Side-chain replacements in a nanobody against a bacterial CHRD domain-containing protein

Target, the CHRD domain-containing protein: MTVSLGQQNGSGESGSATLTKVGDRTKVVINLQSSSATAISQPAHIHKGSCAKLDPTPQYALTNVRVGKSTTTVNVKLDDLRKGSYAINVHKSMADLKTYVACGDIGSAKPSPSGGSGGYKY

Starting nanobody, numbered sequentially along the chain: EVQLQESGGGLVQAGGSLRLSCAASGRTSSILVMGWFRQAPGKEREFVAEIDRRDDETYYADSVKGRFTISRDNAKNTVYLQMNSLKPEDTAVYYCAAEALSRGPTVYWGQGTQVTVSS

All structures and all gains or losses in binding described here are computational predictions, and none was checked by experiment.

Trial 1. The binder replacements Y59→D in CDR2 and T106→I in CDR3 weakened the modelled interaction, so the starting design remained the baseline. Aspartate lay against target R66, as the tyrosine had, but formed no salt bridge, and the binder's framework F47 lost its packing against target I40. Position 106 only grazed target L97 with either side chain. Giving up the aromatic ring was the likelier cost.

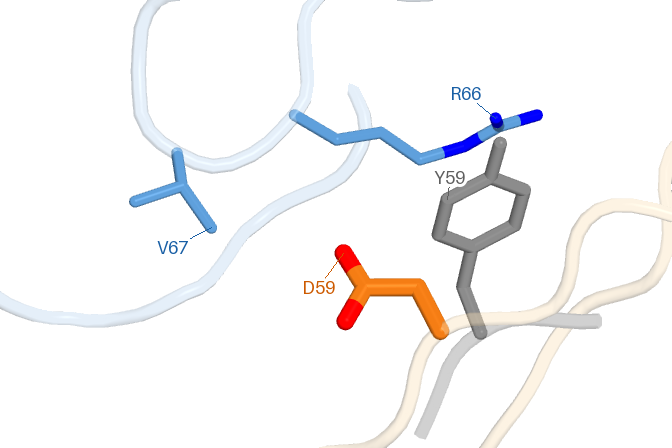
Y59→D beside target R66 and V67, with the old side chain in gray, the new one in orange and target residues in blue. In every panel, a dashed line is a polar contact in that particular model; the discussion ignores those that don't recur across predictions.

Trial 2. With E57→D in CDR2 and G104→L in CDR3, the modelled interaction grew stronger, and this design became the baseline. E57 had made no lasting contact, whereas the shorter aspartate formed a salt bridge with target R66. G104 had merely brushed target P58, while leucine supplied a nonpolar side chain that packed against P56 and T57 in the same loop. Either new contact could have contributed.

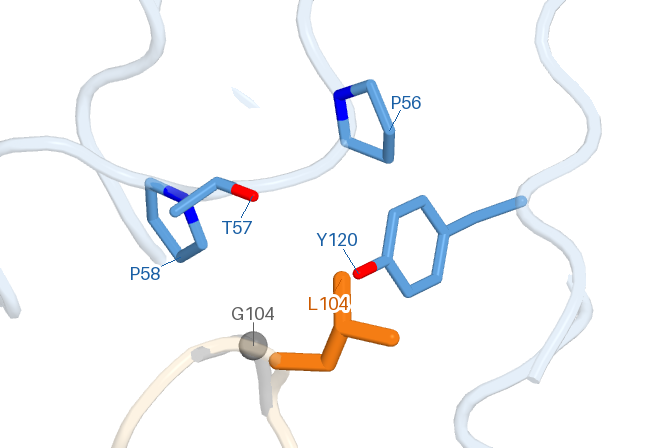
G104→L with target P56, T57, P58 and Y120.

Trial 3. Combining L32→D in CDR1 with P105→I in CDR3 made the modelled interaction much weaker, and neither was kept. Isoleucine preserved the proline's contacts with target H45 and P58 and added H91 and L97, while position 32 stayed at the fringe of target A61. The contacts therefore did not explain the loss. Proline may have held CDR3 in shape, or a charge at 32 may have been poorly accommodated.

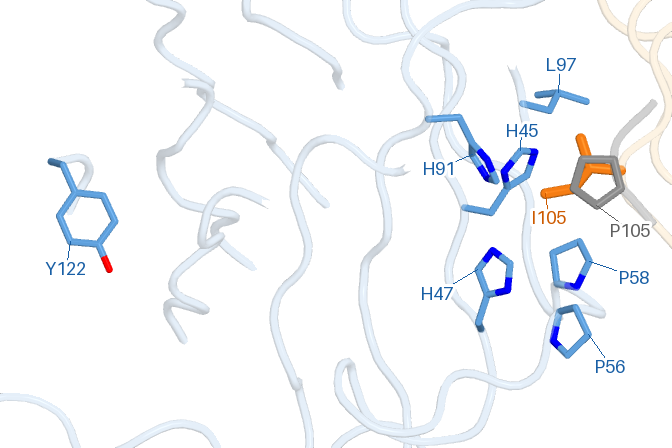
P105→I among target residues including H45, P58, H91 and L97.

Trial 4. E99→S and L104→I, both in CDR3, weakened the modelled interaction sharply and were dropped. E99 had packed against target P43 and hydrogen-bonded to N64; serine did neither and only skimmed M94. Isoleucine, which branches closer to the backbone than leucine, traded packing on target P56 and T57 for glancing contact with P56 and P58. A new backbone hydrogen bond from binder R103 to target T57 apparently could not offset these losses.

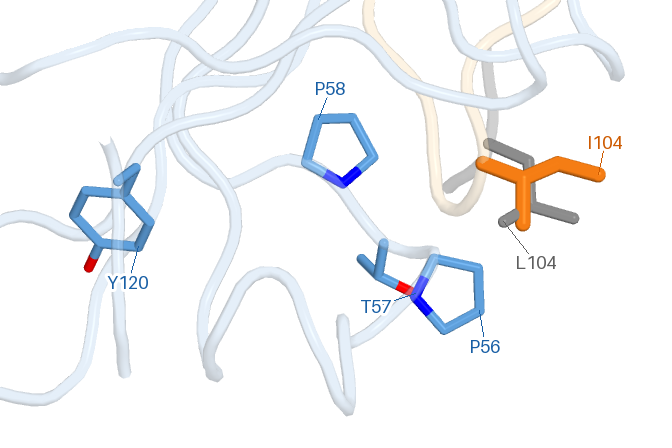
L104→I with target P56, T57, P58 and Y120.

Trial 5. The modelled interaction strengthened with S30→T in CDR1 and V107→T in CDR3, and both entered the baseline. Valine had packed against target M94 and L97. Threonine, similar in shape but carrying a hydroxyl, stayed against M94 and hydrogen-bonded to its backbone, while binder P105 picked up the contact with L97. Position 30 made no stable contact before or after, so the hydrogen bond was the more plausible source of the gain.

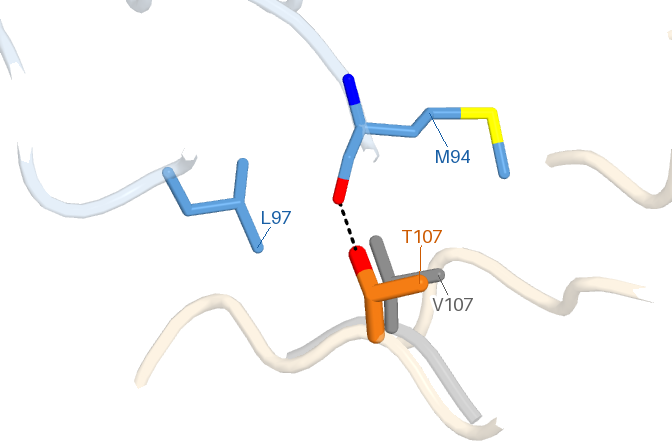
V107→T with target M94 and L97.

Trial 6. Two CDR2 replacements, E50→D and R54→Y, gave a weaker modelled interaction and left the baseline as it was. D50 kept the hydrogen bond to target S41 and the salt bridge with R66, but lost the longer glutamate's packing against that arginine. Tyrosine gave up R54's hydrogen bond to the backbone of target L62 and found no substitute. Binder D52 took over D57's salt bridge with R66, and F47 gained contact with target S41, seemingly without making up the difference.

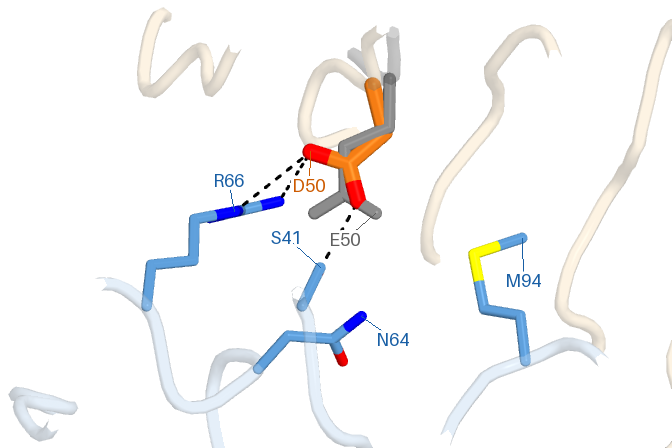
E50→D with target S41, N64, R66 and M94.

Trial 7. After D52→E in CDR2 and T107→I, the modelled interaction was far weaker, and the pair was discarded. D52 had only brushed target T63 and R66; glutamate packed against both and formed a salt bridge with R66. However, binder D57 lost its own bridge, and Y59 lost contact with target I40 and V67. Isoleucine packed against target M94 and L97 but had no hydroxyl to bond with the M94 backbone. Both the missing bond and the disturbance around R66 may have mattered.

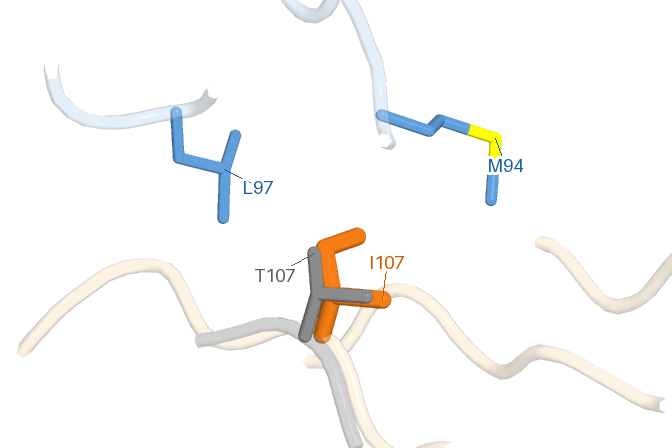
T107→I with target M94 and L97.

Trial 8. Y59→D together with T107→P left the modelled interaction much weaker, and the baseline stood. No reliable binding arrangement emerged, so the new contacts could not be read. The replacements removed a ring that had rested on target I40, R66 and V67 and a threonine bonded to the M94 backbone. Proline could also have distorted the end of CDR3.

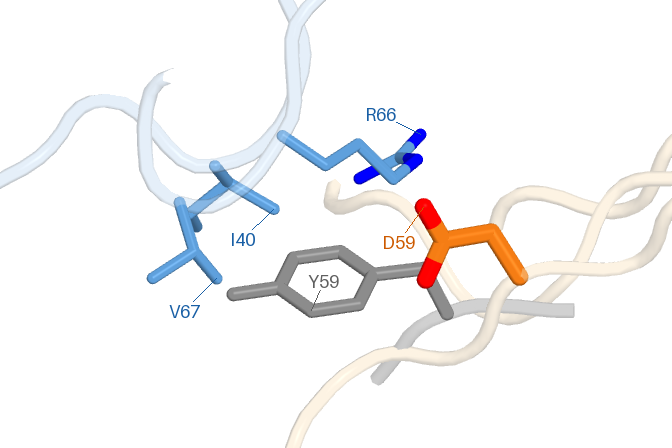
Y59→D with target I40, R66 and V67.

Trial 9. D55→N in CDR2 and E99→L produced a stronger modelled interaction and a new baseline. Leucine gave up the glutamate's hydrogen bond to target N64, kept its packing against P43 and M94, and reached L97, which binder P105 no longer touched. Those three target residues are nonpolar and probably suited leucine better than a carboxylate. N55 made only slight contact with target T63, where D55 had made no steady one, though removing its charge may also have helped.

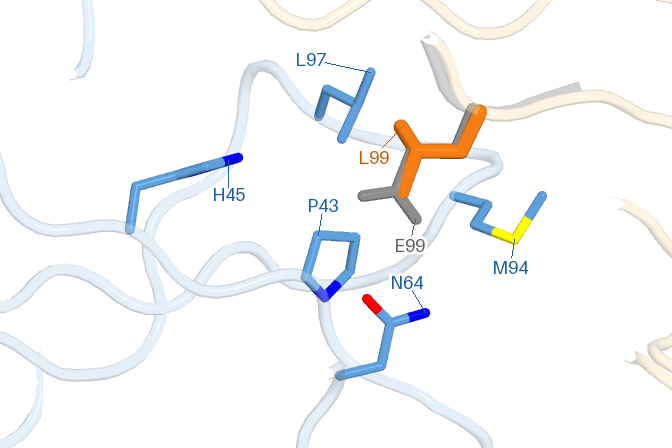
E99→L with target P43, H45, N64, M94 and L97.

Trial 10. L99→Y paired with L104→V weakened the modelled interaction, and both leucines stayed. Tyrosine retained the packing against target P43, M94 and L97 and added a hydrogen bond to H45. The shorter valine lost the packing on target P56 and T57, just grazing the latter. That was the visible cost, although the ring's bulk at 99 could have contributed.

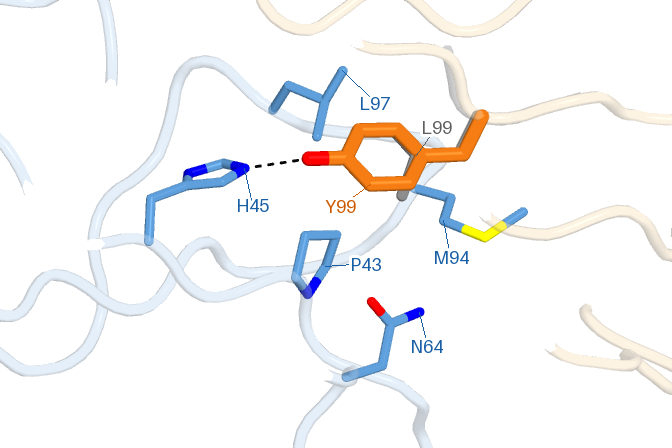
L99→Y with target P43, H45, N64, M94 and L97.

Trial 11. With M34→I in CDR1 and R53→L in CDR2, the modelled interaction was essentially unchanged, and the baseline was retained. Neither position made a persistent contact with the target before or after, which fitted the lack of effect.

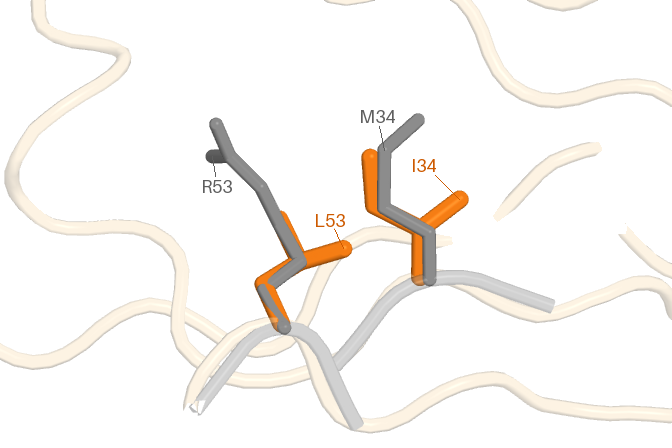
M34→I and R53→L, with no target residue near enough to be drawn.

Trial 12. A weaker modelled interaction followed R54→K and T58→Q in CDR2, so neither was carried forward. Lysine kept the positive charge but lost the hydrogen bond to the backbone of target L62, suggesting that arginine's reach and bonding geometry mattered. Glutamine lost T58's marginal contact with target R66. Binder D52 gained a salt bridge with R66, again without an overall benefit.

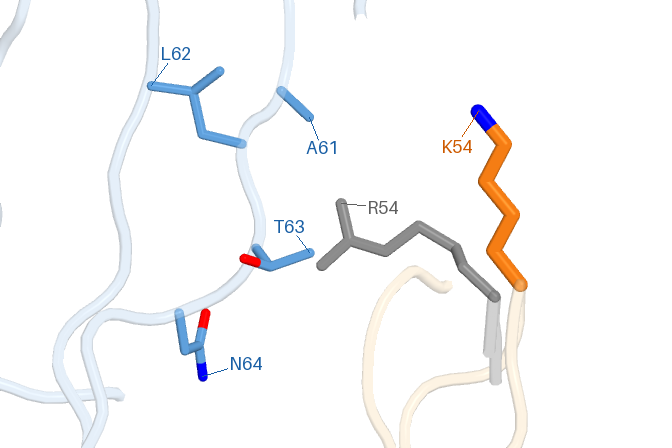
R54→K with target A61, L62, T63 and N64.

Trial 13. D52→F and L99→F weakened the modelled interaction greatly and were set aside. The complex could not be modelled with confidence, leaving the cause uncertain. A rigid ring may have crowded target T63 and R66, which D52 had scarcely touched, or fitted poorly where L99 had met P43, M94 and L97.

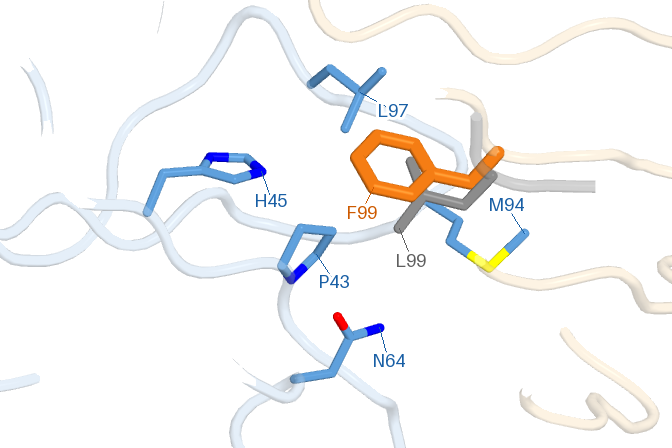
L99→F with target P43, H45, N64, M94 and L97.

Trial 14. The modelled interaction became much weaker with N55→D and D57→N, and the baseline held. Position 55 grazed target T63 either way. D57, by now only lightly touching target R66, lost even that contact as asparagine. Such small differences did not account for so large a drop, but the acid may have been better placed at 57, near the arginine, than at 55.

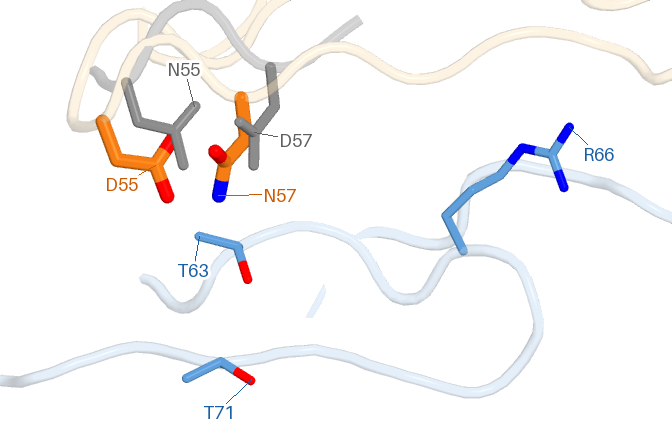
N55→D and D57→N with target T63, R66 and T71.

Trial 15. D52→E with L104→V yielded a weaker modelled interaction and was not kept. Where aspartate had made only marginal contact, glutamate packed against target T63 and R66, formed a salt bridge with R66 and hydrogen-bonded to the N64 backbone. Yet binder R54 lost its bond to target L62. Valine packed against target P56 but no longer against T57, although binder R103 gained a backbone hydrogen bond there. As in trial 7, E52's gains coincided with a neighbour's loss.

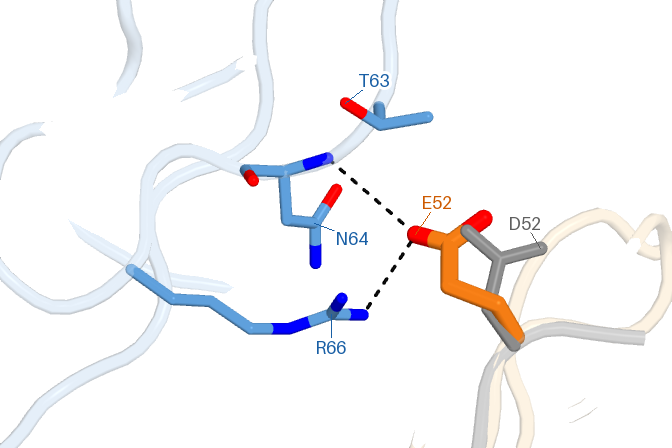
D52→E with target T63, N64 and R66.

The best design was the one from trial 9, carrying S30→T, D55→N, E57→D, E99→L, G104→L and V107→T. Its modelled interaction was much stronger than that of the starting nanobody, and its interface was predicted with confidence.

Final nanobody: EVQLQESGGGLVQAGGSLRLSCAASGRTSTILVMGWFRQAPGKEREFVAEIDRRNDDTYYADSVKGRFTISRDNAKNTVYLQMNSLKPEDTAVYYCAALALSRLPTTYWGQGTQVTVSS

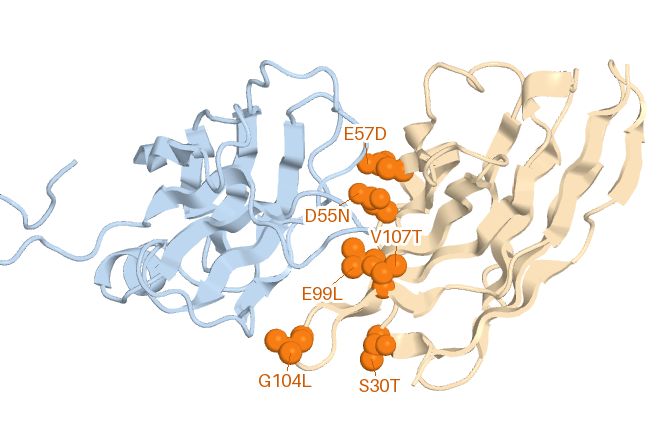
The final complex, with the target in pale blue, the binder in pale orange and the side chains that differ from the start as orange spheres.

Against this target, the predictions favored nonpolar cover for two patches. Binder L99 met target P43, M94 and L97, with V33 and F37 also against M94 and W109 against A95. Binder L101, L104 and P105 covered the target's P56 to P58 loop, with P105 also against H45. At 107, the preference was for a small side chain able to hydrogen-bond to the M94 backbone, as threonine did.

Around target R66, the predictions favored a mix of charge and packing: glutamate at binder 50 to pair with R66 and bond to S41, aspartate nearby at 57, and tyrosine at 59 against I40, R66 and V67. Binder F47 added packing on target I40, and arginine at 54 reached the L62 backbone.

Designs were predicted to fare worse with serine or an aromatic ring at 99, valine or isoleucine at 104, a larger residue at 52, or the loss of E50, R54, D57, Y59, P105 or T107. Because every replacement was tested with a partner, these individual preferences remain inferences. Extra contacts alone were an unreliable guide, especially when a neighbouring binder residue lost its own.